# Side Chains at a Nanobody's Interface with a Lysozyme-Inhibitor Domain

How does a nanobody hold a surface that is greasy in one place and polar in the next? That is the problem posed by this target, a C-type lysozyme inhibitor domain-containing protein from Enterobacterales. Its site consists of strands and the loops joining them. Valine, leucine, methionine and phenylalanine offer nonpolar surface to cover, while nearby histidine, glutamine, lysine and arginine call for polar partners, or at least no clash of charge. Exposed strand backbone also needs hydrogen-bonding partners. Nothing here has been measured in a binding experiment: the structures and every effect are predictions.

Target sequence: MRLWGGLVALLMLSPVQAQALSTFTLQCAGRSVMQVSLMGGGMITMAWSGQFYVGHEGGQRHLASGDAVRWFQLQNGDELWRDKARGRDFIAYAGSGRLTPCQAGAEQELKVQPLPRVPG

Starting nanobody sequence: QVQLQESGGGLVQAGGSLRLSCTTSGLTKKGPLISWFRQAPGEEREFVGAIRKNGPSTDYADSVKGRFTISRDNAKNTFYLQMNSLKTEDTAVYYCAAFSRDKINFFIIFLYWGQGTQVTVSS

Modelled complex:
């Protein structure tokens, strides 16, 4: 009986959680329903009524309660404050200085497909 | 076919500057968002910044804001990442990516990645 000798690549990896690409609707007072997409790596997009903005996740923020939330800065000056653990979402419209509560729809996975080729 | 090709990576001292290029072909005249991401060993890809193909609007991750600038040259179909005040923490493979959303099914995103270019910042 011979021991099989194989090259075993020992991958000593912590699970790298692939940042899921996902999307959800967001309904906030004073704006039509938005489509929000989490694009991985801290990138976010927001679209509504012909508007489209890109943004990024910044450092963690804390609500007045002390609760930690995820924070996103959009290029139009809006901020998204996400408390997913407690199911709360808020928007700070640019210049308002206030958190407006929002209702988020179910978060769903984005399907990634290759860009269509432009015919020559 | 869609092509994105990064270039301009290399070895640079901390505090130095480097300009990356992303040359594109096969993209529609309107539409895709052009972005830069980076990936250090053992880490997930991190967003660096983005610019729309047909507009001036940009956004940058907090870690690079004020140090990195994205620009474009439409005549050359080329996007640039100017990196100033480089830190050893900026060491990564840098990727250019193009993406747009489906007009009919909002759960679909169209995406294409370049092959990447290595940036190494030495102390």

In the starting model, the binder's CDR3 runs along the target's Lys111–Pro116 stretch. Binder Phe107, Ile109 and Leu111 form backbone–backbone hydrogen bonds with target Lys111 and Gln113, and Ile108 and Phe110 cover Gln113. In CDR2, binder Asp59 hydrogen-bonds to target His56 and to its backbone, while Ser57 bonds to Gln75. Each design below alters the parent, meaning the best predicted design so far.

## The CDR2 Edge and the CDR3 Strand

S57T/D59N/F99L/I108R, two substitutions in CDR2 and two in CDR3, is a poorer predicted binder than the starting design, which remains the parent. Thr57 loses the hydrogen bond to the target's Gln75. Asn59 still bonds to His56, but no longer to its backbone. Leu99 stays on Met39, whereas Arg108 drops Ile108's contact with Gln113. Losing Asp59's negative charge beside His56 may contribute, but the pose also shifts and the four effects cannot be separated.

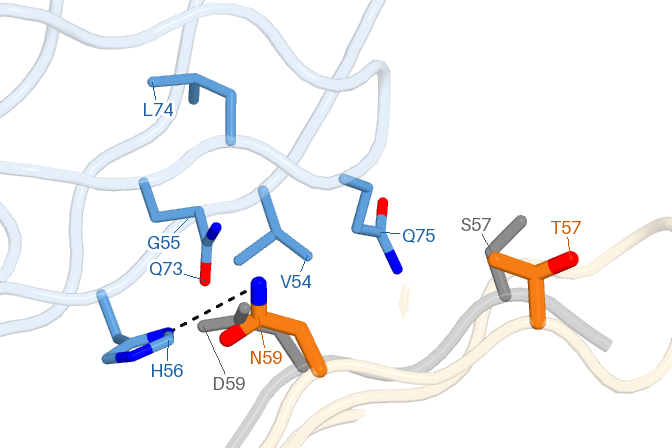
Close-up of D59N/S57T near target residues Val54, Gly55, His56 and Gln75, with old side chains gray, new ones orange and target residues blue. Dashes in these pictures mark polar contacts in a single prediction; the text follows the consensus of the predictions, so the two can differ.

F106P/F107L/I109P/F110I lies wholly within CDR3, and its predicted binding is weaker; the parent stays. Leu107 and Pro109 both lose their predecessors' backbone pairing with the target. Ile110 keeps Phe110's contact with Gln113 but not those with Pro114, Leu115 and Pro116. Proline lacks the backbone N–H of other residues, which probably hurts the pairing at 109, although the whole pose moves.

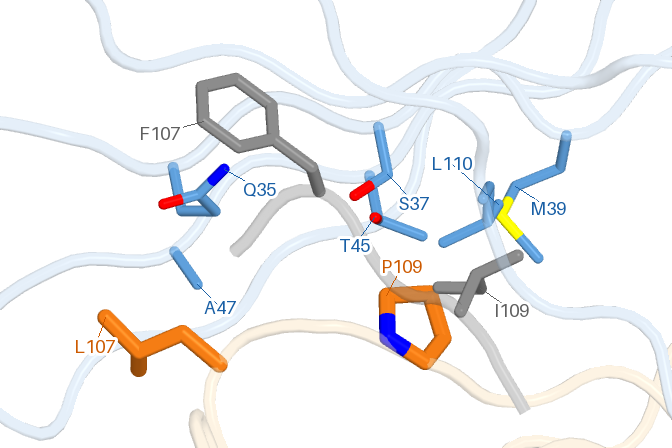
Close-up of I109P/F107L, the old binder laid onto the new pose, with target residues Ser37, Met39 and Leu110.

## CDR1 Beside the CDR2 Edge

G31I/P32L/N54R/S57G, split between CDR1 and CDR2, is a better predicted binder and becomes the parent. Leu32 packs against the target's Phe52, where Pro32 makes no steady contact. Ile31 and Arg54 remain free of the target, like the residues they replace. Gly57 gives up Ser57's hydrogen bond to Gln75, though binder Arg52 now covers that glutamine. The new nonpolar contact at Phe52 is a plausible source of the gain, but no variant isolates it.

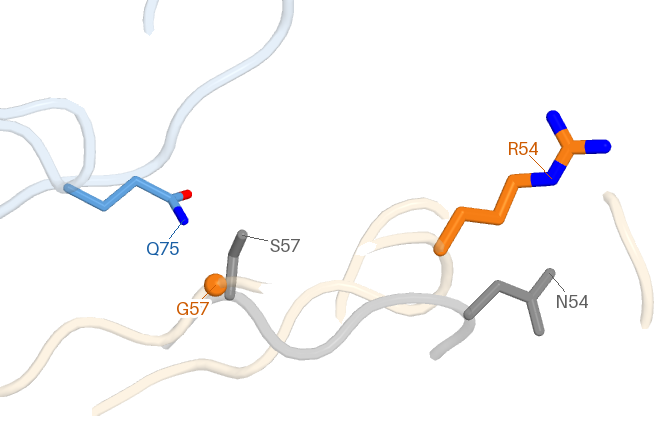
Close-up of S57G/N54R near the target's Gln75.

With R52V/D59Y, both in CDR2, predicted binding is reduced, so the parent is kept. Val52 trades Arg52's contact with target Gln75 for Phe52 and Val54. Tyr59 touches more of the target than Asp59 did, and bonds to His56 and the backbone of Gln73, but it loses the bond to His56's backbone. Added contact evidently does not guarantee a better prediction; the missing negative charge near His56 may matter.

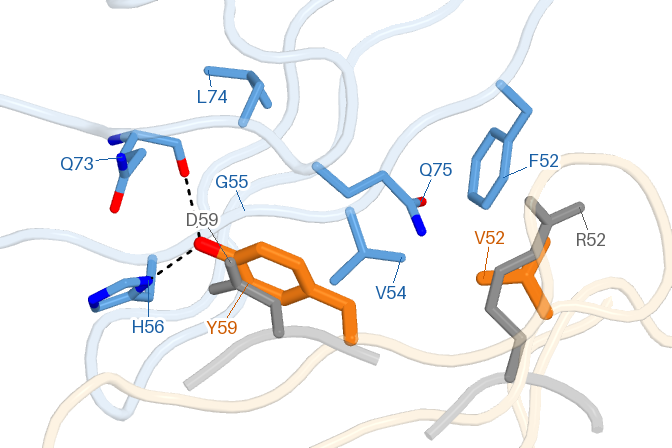
Close-up of D59Y/R52V near target residues Phe52, Val54, His56 and Gln75.

L32I/R101H pairs a CDR1 substitution with one in CDR3, and predicted binding is essentially unchanged; the parent stays. Ile32 and His101 both pack on the target's Phe52, just as Leu32 and Arg101 do. Leucine and isoleucine are alike in size and polarity, which probably helps explain the small effect.

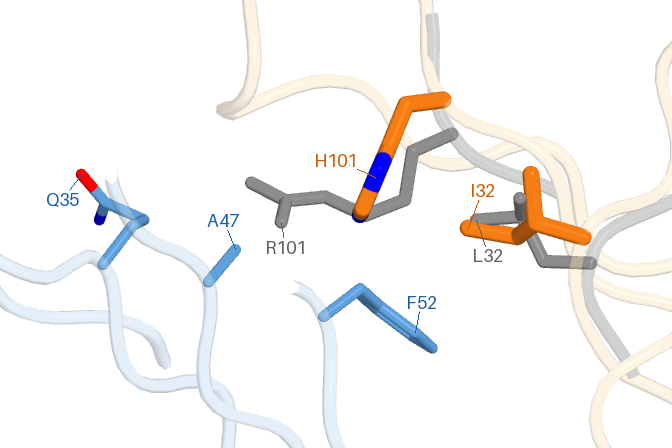
Close-up of R101H/L32I near target residues Gln35, Ala47 and Phe52.

## The CDR3 Strand and the Arg52 Corner

I31S/L32K/F107L/I109A leaves predicted binding about where it was, and the parent is retained. In CDR1, Ser31 only grazes the target's Leu115, and Lys32 still lies against Phe52. In CDR3, Leu107 gives up Thr23 but keeps Gln108 and its backbone pairing with Lys111. Ala109 keeps its backbone bonds and Leu110, yet no longer reaches Met39 or Val112. Binder Arg101 gains a hydrogen bond to target Ser37, which may offset that smaller side chain.

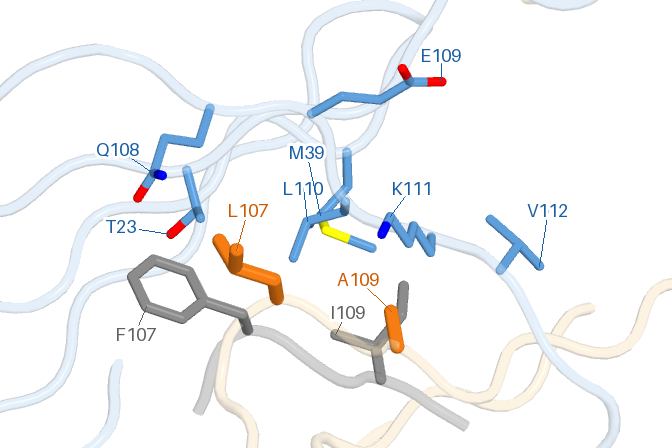
Close-up of I109A/F107L near target residues Thr23, Met39, Leu110 and Val112.

S100A/F107L/I108T/I109Q, all in CDR3, is a poorer predicted binder than the parent, which is kept. Ala100 makes no steady contact, nor did Ser100. Leu107 again loses only Thr23. Thr108 leaves the target's Gln113 for a slight touch on Lys111, and Gln109 retains its backbone pairing while losing Met39 and Val112. A polar glutamine is likely a poor match for those nonpolar neighbors, though Thr108 may share the blame.

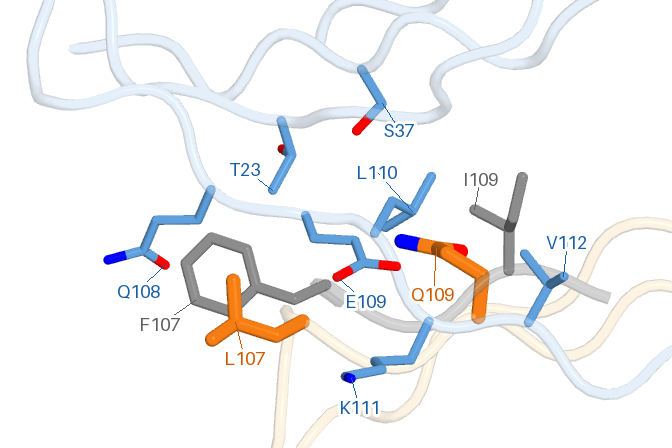
Close-up of I109Q/F107L near target residues Thr23, Ser37, Leu110 and Val112.

For G26A/R52I, in CDR1 and CDR2, predicted binding is much the same, and the parent carries on. Neither Gly26 nor Ala26 steadily contacts the target. Ile52 keeps Arg52's contact with target Gln75 and adds Phe52; that nonpolar contact may make up for the lost positive charge.

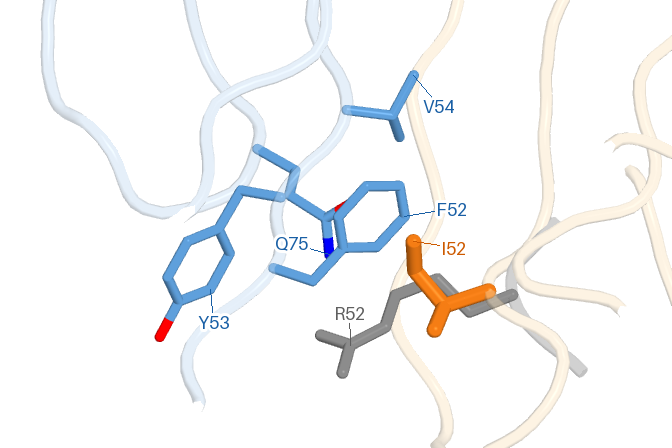
Close-up of R52I near target residues Phe52, Val54 and Gln75.

R52V/I108Q, one substitution in CDR2 and one in CDR3, is predicted to bind less well than the parent, which stays. Val52 moves from the target's Gln75 to Phe52 and Val54. Gln108 exchanges Ile108's contact with Gln113 for Lys111, including a hydrogen bond to its backbone. Burying a polar side chain may cost more than this bond returns, but the pair is not separated here.

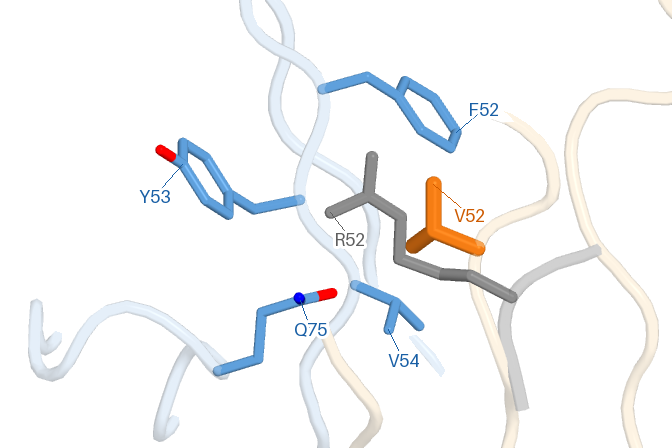
Close-up of R52V near target residues Phe52, Tyr53, Val54 and Gln75.

D59Y/I109W puts aromatic rings into CDR2 and CDR3, and the result is a poorer predicted binder; the parent remains. Tyr59 again adds contacts, including target Val54 and Gln75, and again loses the bond to His56's backbone. Trp109 keeps its backbone pairing, gains Phe52 and loses Val112. Removing the negative charge beside His56 is one possible reason, with Trp109's share unknown.

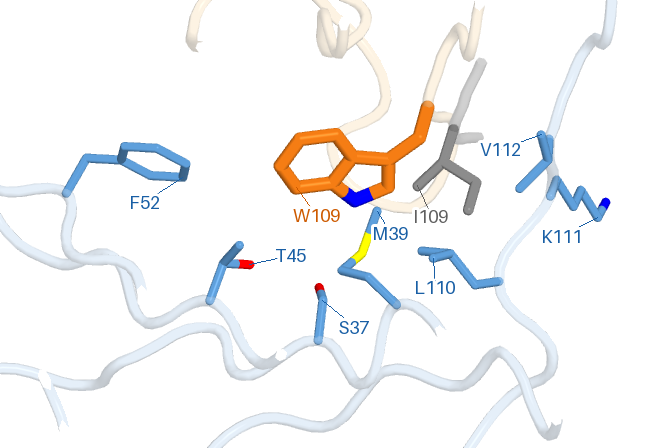
Close-up of I109W near target residues Met39, Phe52, Leu110 and Val112.

## From the CDR1 Floor to the CDR3 Strand

L33V/F107L, in CDR1 and CDR3, is predicted to bind more strongly and becomes the new parent. Val33 keeps Leu33's contact with the target's Phe52 but gives up Val54. Leu107 keeps Gln108 and the backbone pairing with Lys111 while giving up Thr23. Both side chains are smaller and both touch less, so the contacts do not explain the gain, nor does any variant divide it between them.

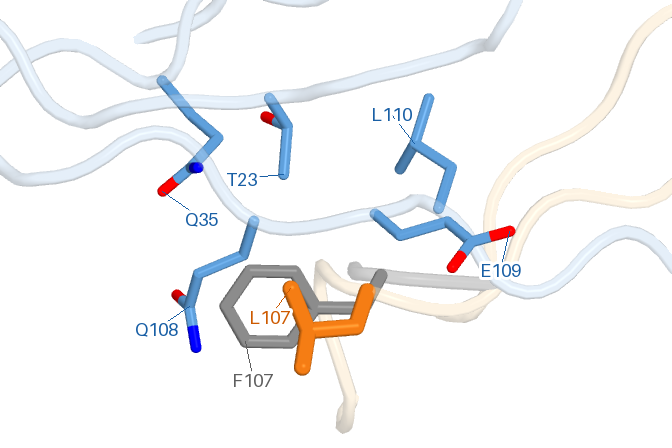
Close-up of F107L near target residues Thr23, Gln35, Gln108 and Leu110.

K29S/R52V/I109F/F110I spans all three loops, yet predicted binding barely changes, and the parent stays. Ser29 is as free of the target as Lys29. Val52 packs on Phe52 but loses Arg52's bond to that residue's backbone. Phe109 abandons its backbone pairing and sits on target Gln35, while Ile110 swaps Gln113 and Leu115 for Lys111. The pose shifts, and new contacts from binder Leu4 to Leu115 and Val33 to Met43 may compensate.

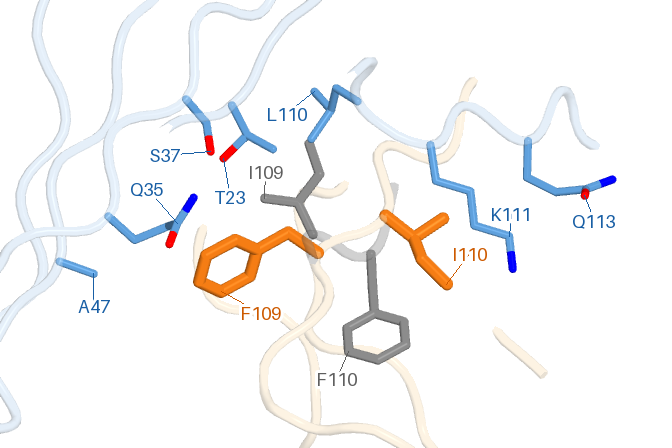
Close-up of I109F/F110I, the old binder laid onto the new pose, with target residues Gln35, Leu110, Lys111 and Gln113.

K29T/L32I/I109L/F110I, in CDR1 and CDR3, is a poorer predicted binder, leaving the parent in place. Thr29 makes no steady contact, and Ile32 holds Leu32's place on the target's Phe52. Leu109 keeps Met39 and Val112 but loses both backbone bonds, and Ile110 loses Phe110's contacts with Gln113 and Leu115. The lost pairing is a plausible cause, though the preceding design tolerates a similar loss in its shifted pose.

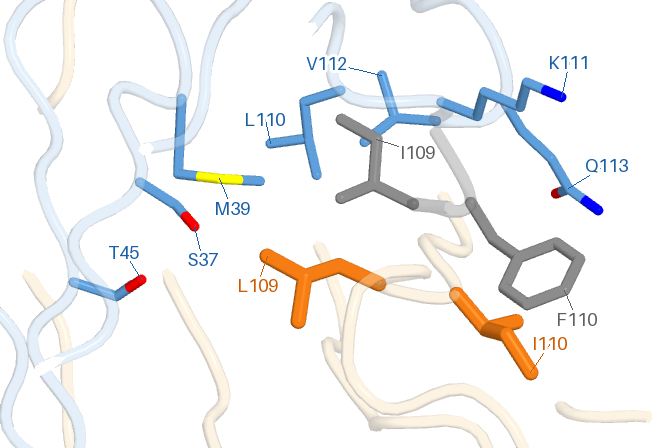
Close-up of I109L/F110I near target residues Met39, Lys111, Val112 and Gln113.

R52V/G57S/I108K/I109Q, in CDR2 and CDR3, has weaker predicted binding than the parent, which is kept. Val52 loses Arg52's hydrogen bond to the backbone of target Phe52, and Ser57 makes only the same faint contact with Gln75 as Gly57. Lys108 leaves Gln113 and lightly meets Lys111, where like charges may disfavor it. Gln109 gains a bond to Ser37 but loses Met39 and Val112.

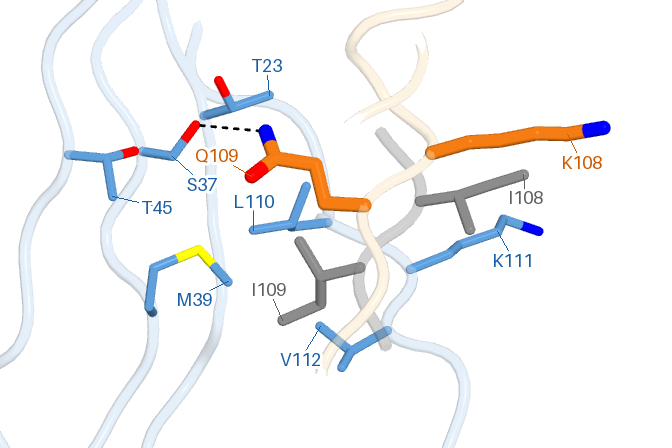
Close-up of I109Q/I108K near target residues Ser37, Met39, Lys111 and Val112.

## The CDR2 Rim and the Ends of CDR3

P56A/G57E/A98P/L111V, in CDR2 and CDR3, is predicted to be a poorer binder; the parent stays. Ala56 and Pro98 lose faint contacts with the target's Gln75 and Leu115. Glu57 packs on Gln75 and bonds to it through its backbone. Val111 keeps Val112 and extends its backbone pairing from Gln113 to Leu115. These gains sit awkwardly with the result, which the contacts leave unexplained.

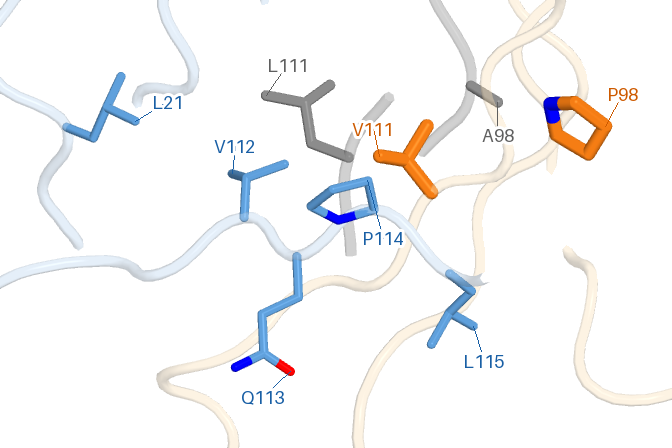
Close-up of L111V/A98P near target residues Leu21, Val112, Gln113 and Leu115.

With G57P/D59E/L107R/L111I, also in CDR2 and CDR3, predicted binding is nearly unchanged, and the parent is retained. Pro57 gains a backbone hydrogen bond to target Gln75. Glu59 keeps the bonds to His56 and its backbone. Arg107 preserves Leu107's contacts despite a like charge near Lys111, and Ile111 matches Leu111. Glutamate's retained negative charge probably helps it stand in for aspartate.

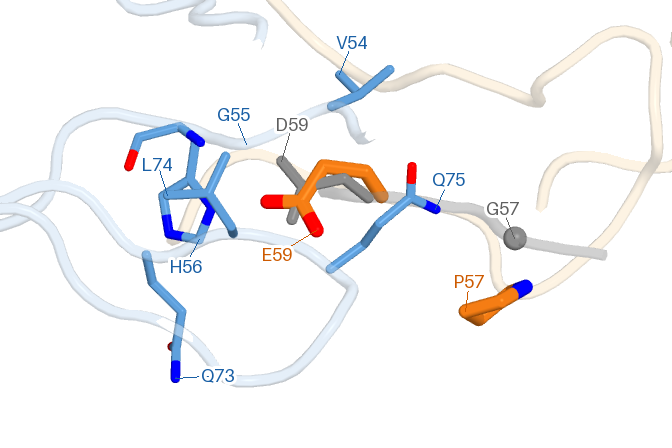
Close-up of D59E/G57P near target residues Val54, Gly55, His56 and Gln75.

L27F/G57Q/D59T/A98W, drawn from all three loops, is a far poorer predicted binder, and the parent stands. Phe27 gains packing on the target's Leu115 and Arg117, and Gln57 packs on Gln75. Trp98 touches Leu115 as faintly as Ala98. Thr59, however, keeps only Val54, losing Gly55, His56 and both hydrogen bonds. Threonine is shorter and uncharged, a likely contributor, though Trp98's bulk cannot be ruled out.

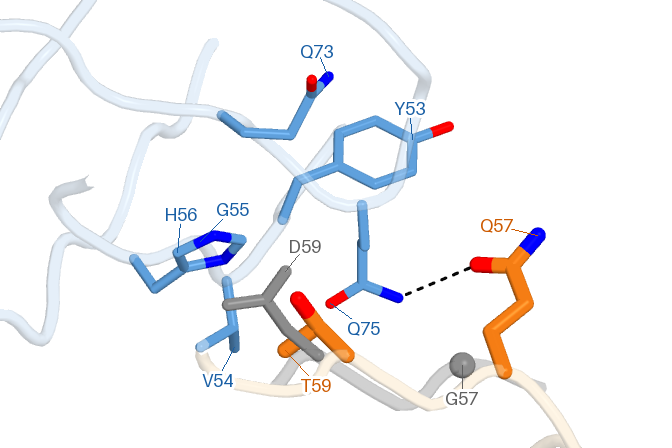
Close-up of D59T/G57Q near target residues Val54, Gly55, His56 and Gln75.

## What This Target Wants from a Binder

The best predicted design is the last parent, which carries G31I/P32L/N54R/S57G and L33V/F107L and is a better predicted binder than the starting design.

Final nanobody sequence: QVQLQESGGGLVQAGGSLRLSCTTSGLTKKILVISWFRQAPGEEREFVGAIRKRGPGTDYADSVKGRFTISRDNAKNTFYLQMNSLKTEDTAVYYCAAFSRDKINFLIIFLYWGQGTQVTVSS

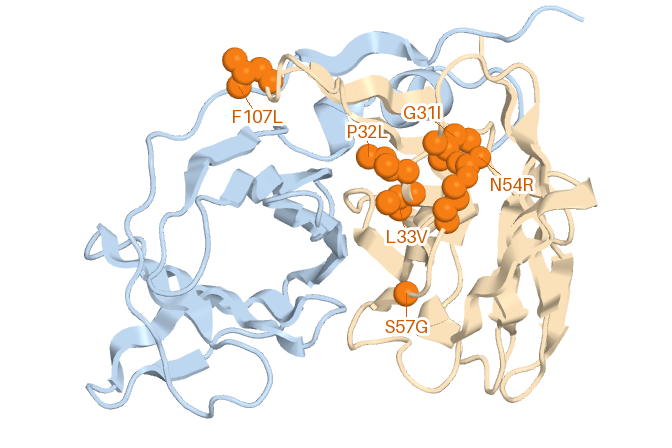
The whole final complex, target pale blue and binder pale orange, with the side chains that differ from the start as orange spheres.

The predictions favor an acid at binder position 59, facing the target's His56. Aspartate serves and glutamate is tolerated, whereas asparagine, tyrosine and threonine appear only in poorer designs. At 108, they favor nonpolar isoleucine against Gln113: arginine, threonine, glutamine and lysine all accompany weaker predicted binding.

Position 109 suits isoleucine, which joins backbone pairing to nonpolar contact with Met39 and Val112. Alanine and phenylalanine survive in some combinations; proline, leucine, tryptophan and glutamine come only with losses. Phenylalanine at 110 and leucine or isoleucine at 111 look safest, while leucine at 107 belongs to the best design, with arginine tolerated.

Around the target's Phe52, leucine at 32 and valine at 33 are favored, though lysine at 32 is tolerated in one combination. Position 52 is forgiving, and small glycine at 57 suffices. What to avoid, then, is losing the acid at 59 or placing polar side chains at 108 and 109. Because substitutions were nearly always combined, these are leanings rather than proofs.